Editing a Minibinder Against a RusA Endodeoxyribonuclease

Target, the RusA family crossover junction endodeoxyribonuclease of Holdemanella biformis: MRYQFVVPGEPGSKGRPRFSNRGKYVSVHTPPKTVEYENLVRLSFMEQCGTPSMLEGSLEVKIFAYFSPPKNVSKVKLNKMLANEIQPQKKPDSDNIAKVVLDSLNKVAFEDDKQVSDLHVFKRYAQKPCVMVVINEIEPEEE

Starting binder, 65 residues: NKEDEKYVKRVVKKAKRQAKTPVKKRLYKLLKFLMGVYQQAANEPEPQQEELRVFKQVYRLFQAQ

Backbone model:
């Protein structure tokens, strides 16, 4: 069994951390922008995959995160970026992208992200920023 | 490849004309977005094939409405 879908927008579309400049107190709840992105991940999954049943067993997850190129880059450098000769070196980090995507799908696509034994995250440049997610059930070997 | 590009464009044009209900209109907008995502992945065959699968999956949902 497999699911695939595309989340529109910059990967992890998250504003500045709310506690970084003003934090006298660290909140235990998720900031609104993070919640908005998690909702977008879930909505994209439900809309594009229909009414899927939850995946069981071990899972392979591939995440392709596409970032917008910088606006003030030479045409030569832009072409290299779009050809994956230059990769993004900006926030969010690959582990943060994986965390937000998997957290969004807990109890939706699978019971618990501990089911994910194989995880691949790819950061790329593209003119249309988005995150593509592919989830495969790993079939157990029969005896 | 050029045949898959022509297919994607043809489907979006057809869906635009057939999108008469709110659900079909939303799925049409999604197909149009996915066409753009497919087109930008031309340099990486594996992600492009996966994006084409997403496009076809959504078109099946559109047709089932």
């Amino acid at each position: 069994m497999r699911y695939q879908f595309v989340v529109p927008g910059e990967p992890g579309s998250k504003g500045r951390p709310r506690f970084s400049n003003r934090g006298k107190y660290v909140s235990v709840h998720t900031p609104p922008k993070t919640v908005e992105y998690e909702n977008l991940v879930r909505l994209s999954f439900m809309e594009q995959c229909g009414t899927p049943s939850m995946l069981e067993g071990s899972l392979e997850v591939k995440i392709f995160a596409y970032f917008s190129p910088p606006k003030n880059v030479s045409k030569v450098k832009l072409n290299k970026m779009l050809a994956n000769e230059i990769q993004p070196q900006k926030k969010p980090d690959s582990d943060n992208i994986a965390k937000v995507v998997l957290d969004s799908l807990n109890k939706v696509a699978f019971e618990d992200d501990k089911q994910v034994s194989d995880l691949h995250v790819f950061k790329r440049y593209a003119q249309k920023p988005c995150v593509m997610v592919v989830i495969n059930e790993i079939e157990p070997e029969e005896e | 490849n050029k045949e898959d590009e022509k297919y994607v464009k043809r489907v979006v044009k057809k869906a635009k004309r057939q999108a008469k209900t709110p659900v079909k209109k939303r799925l049409y907008k999604l197909l149009k977005f996915l066409m753009g995502v497919y087109q930008q992945a031309a340099n990486e065959p594996e992600p492009q094939q996966e994006e084409l699968r997403v496009f076809k999956q959504v078109y099946r949902l559109f047709q089932a409405q």

The binder's second and third helices lie against target strands bearing the hydrophobic residues Val6, Phe64, Tyr66, Cys130, Met132 and Val134. Around these are the target's polar Gln4 and Gln48 and its charged Arg2, Glu47, Lys62, Arg124 and Lys128. All structures and binding effects here are inferred by computation, and none has been measured. Each variant is made from, and compared with, the best design so far, called the working design.

1. What happens on changing binder Leu61 to Met? This third-helix leucine rests against target Gln48. Result: The edit is predicted to be harmless, but brings no gain and is not kept. Methionine touches the same glutamine, suggesting that either nonpolar side chain can cover it.

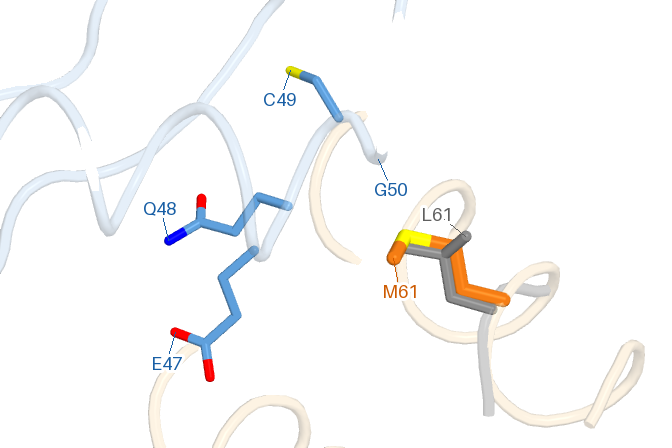
Leu61 to Met, with the old side chain gray, the new one orange, and target Glu47, Gln48, Cys49 and Gly50 blue. In every panel, a dashed line is a polar contact in that particular model; the text goes by what most predictions agree on, which may be fewer bonds.

2. What does the charge reversal Lys32 to Glu do? This second-helix lysine has no lasting contact with the target. Result: The edit is expected to help, and it enters the working design. Glu32 also lacks a steady partner, so contacts do not explain the gain. It may relieve repulsion within a lysine-rich helix.

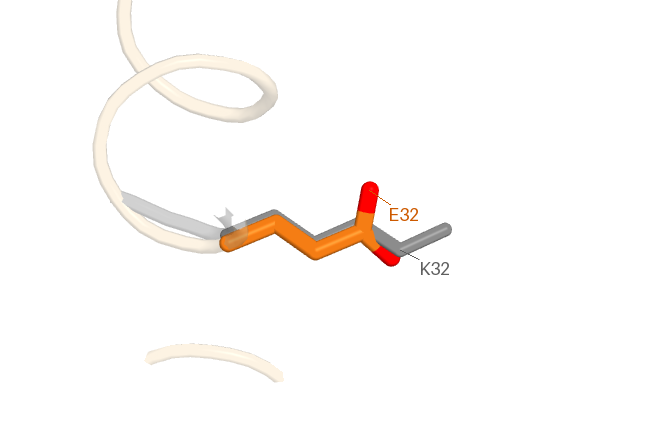
Lys32 to Glu, with no target residue near enough to draw.

3. How do Val37 to Ile, Gln40 to Asn and Glu50 to Pro fare together? Val37 touches target Val6 and Cys130. Gln40 meets target Ala126 and hydrogen-bonds to the Lys128 backbone. Glu50 forms a salt bridge with target Arg2 and lies over Met132 and Val134. Result: The variant is predicted to be very harmful and is dropped. No reliable bound arrangement emerges. Proline plausibly disrupts the third helix while removing the salt bridge, though its effect is not isolated.

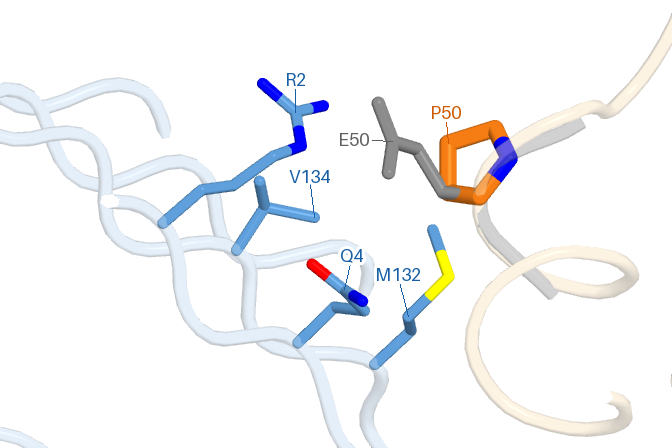
Glu50 to Pro, overlaid on the earlier design's pose, near target Arg2, Gln4, Met132 and Val134.

4. What follows from Arg26 to His, Val58 to His and Leu61 to Asn? Arg26 pairs with target Glu47, Val58 touches target Gln48, and Leu61 touches Gln48 and Gly50. Result: These edits are expected to hurt badly and are discarded. The binder cannot be placed with confidence. Making both nonpolar residues beside target Gln48 polar may undo the packing there.

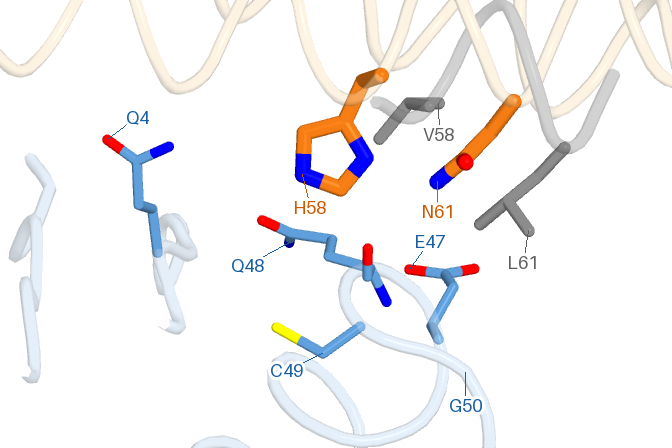
Val58 to His and Leu61 to Asn, near target Gln4 and Glu47 through Gly50.

5. What about Lys29 to Ala, Met35 to Gln and Glu51 to Leu? Of the old residues, only Glu51 has a steady partner, target Met132. Result: The set is predicted to be helpful, and all three edits carry forward. Leu51 still meets Met132, while nearby contacts shift. A hydrocarbon probably suits that methionine better than a charge does, but the other edits may contribute.

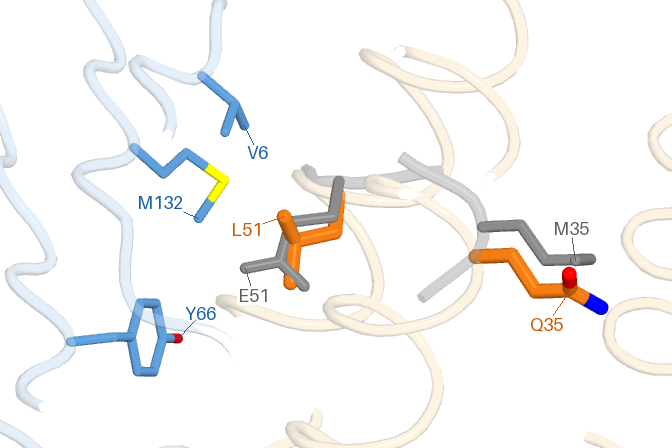
Glu51 to Leu and Met35 to Gln, with target Val6, Tyr66 and Met132.

6. What is the effect of Phe33 to Tyr, Val37 to Ile and Ala41 to Leu, all in the second helix? Phe33 touches target Pro8, Lys128 and Cys130, Val37 touches Cys130, and Ala41 only grazes Tyr66. Result: The variant is expected to help and becomes the working design. Tyr33 retains only Pro8, Ile37 spans Lys128 and Cys130, and Leu41 settles against Tyr66, to which binder Glu44 gains a hydrogen bond. The larger aliphatic side chains likely fill spare room, although no edit can be credited alone.

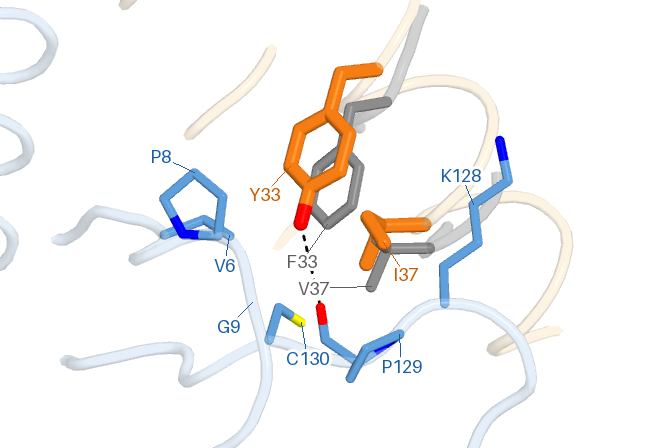
Phe33 to Tyr and Val37 to Ile, near target Val6, Pro8, Lys128 and Cys130.

7. How does the binder respond to Arg26 to His, Glu50 to Trp and Arg53 to Trp? Arg26 and Glu50 form salt bridges with target Glu47 and Arg2, respectively. Arg53 touches target Gln4, close to the like-charged Arg2. Result: The combination is predicted to be harmful and is set aside. His26 hydrogen-bonds to Glu47 and reaches target Phe19. Both tryptophans lie against Arg2, and Trp50 also reaches target Phe64. The extra packing apparently fails to repay the lost charge pairing.

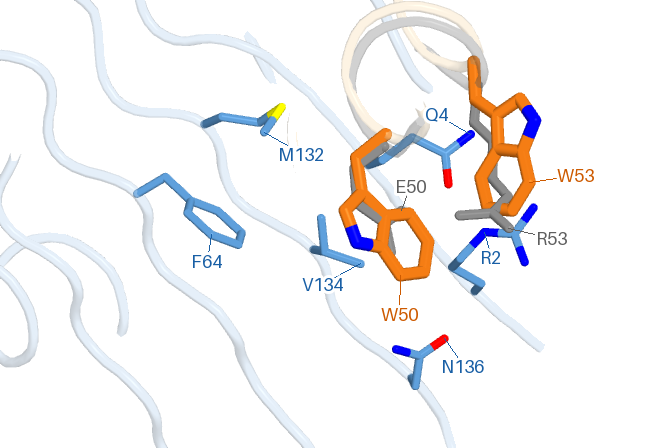
Glu50 to Trp and Arg53 to Trp, near target Arg2, Gln4, Phe64, Met132 and Val134.

8. What comes of Pro47 to Ala? This proline, early in the third helix, sits against target Phe64. Result: The predicted effect is neutral, so proline stays. Alanine keeps that contact, suggesting that a small nonpolar group suffices. Binder Glu44 loses its salt bridge to target Arg124 at no evident cost.

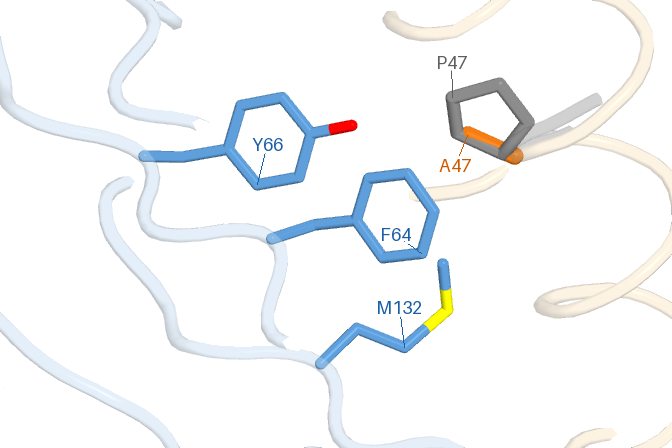
Pro47 to Ala, with target Phe64, Tyr66 and Met132.

9. How does Pro22 to Lys compare? This second-helix proline has no steady target partner. Result: The edit is expected neither to help nor to hurt, and is not adopted. Lysine finds no partner either, probably because the position lies away from the interface.

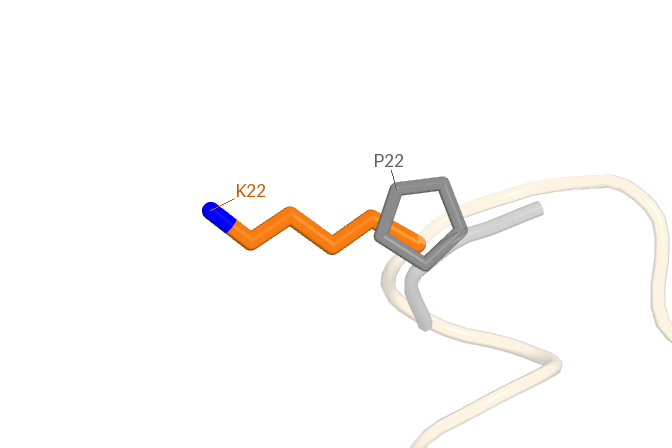
Pro22 to Lys, with no target residue within drawing range.

10. What happens with Gly36 to Lys, Glu50 to Asp and Val54 to Leu? Gly36 brushes target Lys128, Glu50 pairs with target Arg2, and Val54 sits on target Gln4, Phe5 and Val6. Result: This variant is expected to hurt and is dropped. Lys36 leans on Lys128, and Asp50 and Leu54 keep the earlier partners, but binder Gln57 loses its packing against target Gln48 and Cys49. The bulkier leucine may lift the helix, or the two lysines may repel.

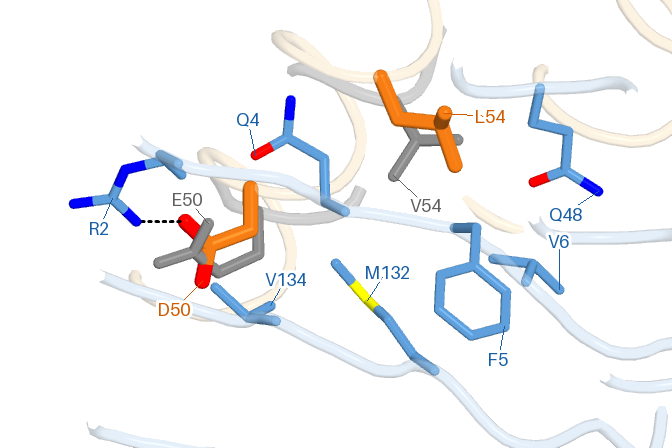
Glu50 to Asp and Val54 to Leu, near target Arg2, Gln4, Phe5, Val6 and Met132.

11. What does Arg26 to Lys change? The arginine forms a salt bridge with target Glu47. Result: The swap is predicted to be harmless without being a gain, so arginine remains. Lysine scarcely reaches Glu47, which suggests that this bridge contributes little.

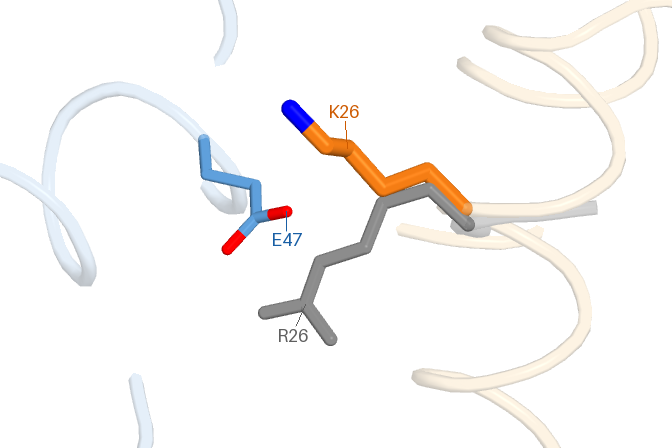
Arg26 to Lys, beside target Glu47.

12. What follows from Ile37 to Val, Glu46 to Asp and Gln57 to Phe? Ile37 touches target Lys128 and Cys130, and Glu46 pairs with target Lys62. Gln57 hydrogen-bonds to target Gln4 and the Gln48 backbone, and rests on Gln48 and Cys49. Result: The edits are predicted to be very harmful and are rejected. Val37 hardly reaches its partners, Asp46 loses the salt bridge, and Phe57 keeps the packing without the hydrogen bonds. Shortened reach and a ring beside polar backbone groups could both be costly.

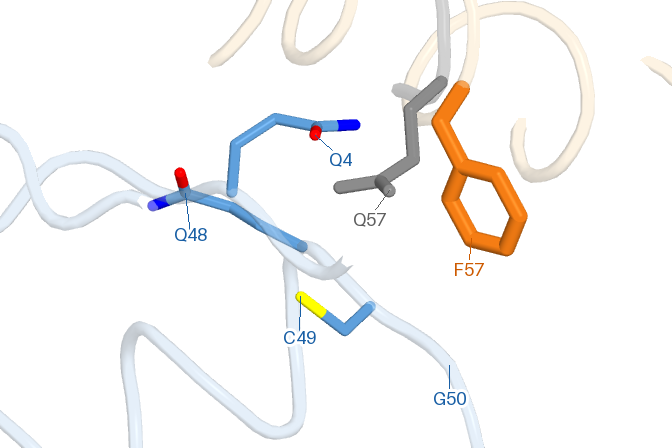
Gln57 to Phe, with target Gln4, Gln48, Cys49 and Gly50.

13. How do Tyr33 to Phe, Pro47 to Ala and Gln57 to Asn fare? Tyr33 touches target Pro8, Pro47 touches target Phe64, and Gln57 bonds to target Gln4 and Gln48. Result: Little change is predicted, and the working design stands. Phe33 adds target Val6, Ala47 keeps Phe64, and Asn57 only skims Gln48. The Gln57 hydrogen bonds therefore seem dispensable, unless another edit compensates.

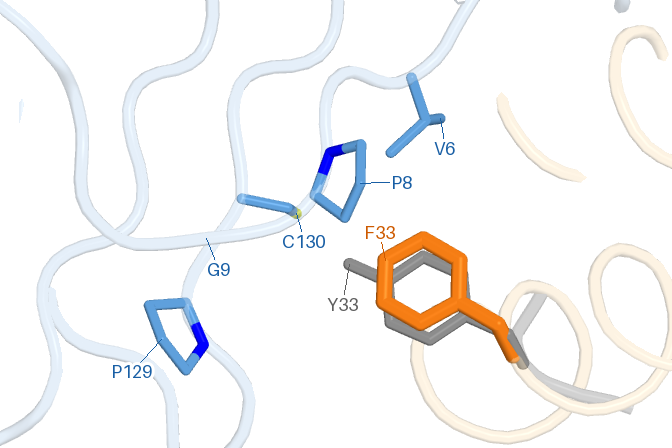
Tyr33 to Phe, near target Val6, Pro8, Gly9, Pro129 and Cys130.

14. What about Leu30 to Tyr, Leu51 to Glu and Val54 to Ala? Leu30 lies against target Glu47 and Gln48, Leu51 against Met132, and Val54 against Gln4 through Val6. Result: The set is expected to hurt severely and is discarded. There is no dependable model of the complex. Restoring a charge beside Met132 while shrinking Val54 may weaken the hydrophobic center, and tyrosine may crowd its neighbors.

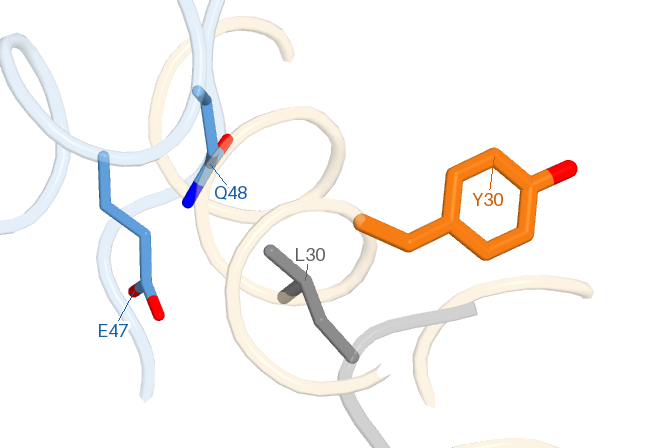
Leu30 to Tyr, overlaid on the earlier design's pose, beside target Glu47 and Gln48.

15. What is the effect of Tyr33 to Asp, Leu51 to Ile and Gln57 to Leu? Tyr33 covers target Pro8, Leu51 meets target Met132, and Gln57 bonds to target Gln4 and Gln48. Result: Predicted to be very harmful, the variant is dropped. Asp33 trades Pro8 for a salt bridge with target Lys128, which loses its packing with binder Ile37 and its backbone bond to binder Gln40. Ile51 keeps Met132, while Leu57 makes only glancing contact. Losing the ring and disturbing the Lys128 loop may outweigh the new charge pair.

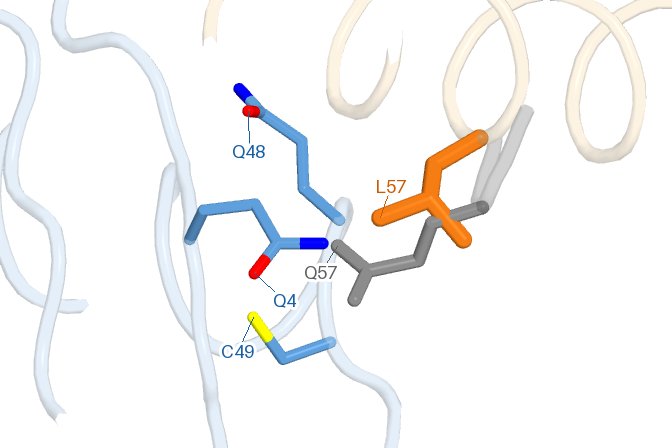
Gln57 to Leu, with target Gln4, Gln48 and Cys49.

16. What comes of Leu41 to Ile? The leucine rests on target Tyr66. Result: The edit is expected to hurt, so leucine stays. Isoleucine still touches Tyr66, but among other shifts, binder Glu44 loses its hydrogen bond to that tyrosine and binder Gln40 moves from target Ala126 to Gln127. Branching nearer the backbone probably alters how this end of the helix sits.

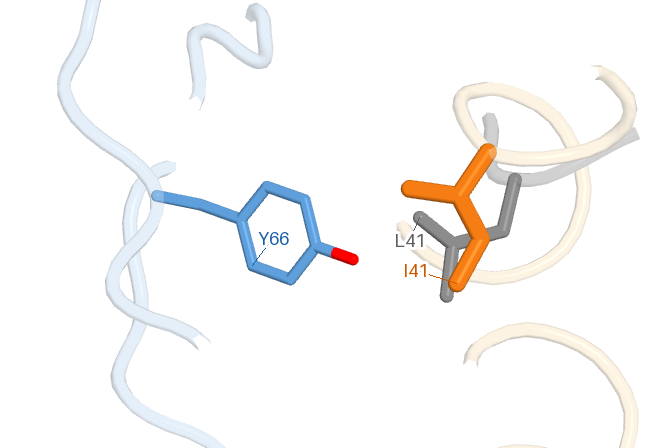
Leu41 to Ile, beside target Tyr66.

The best design overall is variant 6: NKEDEKYVKRVVKKAKRQAKTPVKKRLYALLEYLQGIYQQLANEPEPQQELLRVFKQVYRLFQAQ

It carries Lys29 to Ala, Lys32 to Glu, Phe33 to Tyr, Met35 to Gln, Val37 to Ile, Ala41 to Leu and Glu51 to Leu. Together, these edits are expected to help greatly relative to the start.

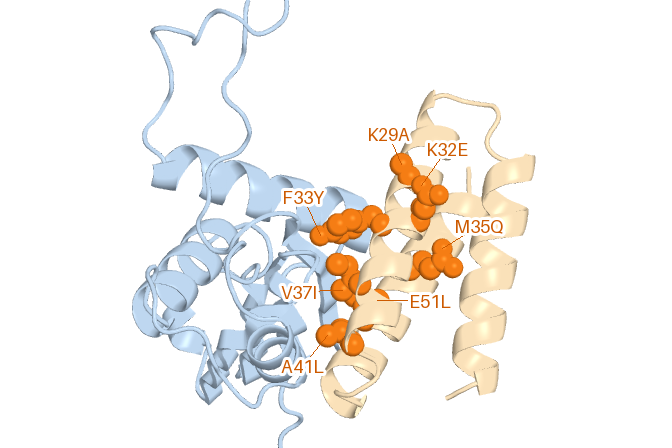
The final complex, with the target pale blue, the binder pale orange, and side chains that differ from the start as orange spheres.

For this target, the predictions favor a binder with a closely fitted nonpolar center: Ile37 on target Lys128 and Cys130, Leu41 on Tyr66, Leu51 on Met132, Val54 on Gln4 through Val6, and an aromatic residue at 33 on Pro8. Around it, they favor binder Glu46 and Glu50 facing target Lys62 and Arg2, Gln40 at the Lys128 backbone, an amide at 57, and nonpolar residues at 58 and 61. Away from the interface, they prefer glutamate to lysine at 32, while positions 22, 26 and 47 allow some freedom. They disfavor isoleucine at 41 and, on the weaker evidence of combined edits, proline or tryptophan at 50, acids at 33 or 51, a change of size at 54, and hydrophobic residues at 57.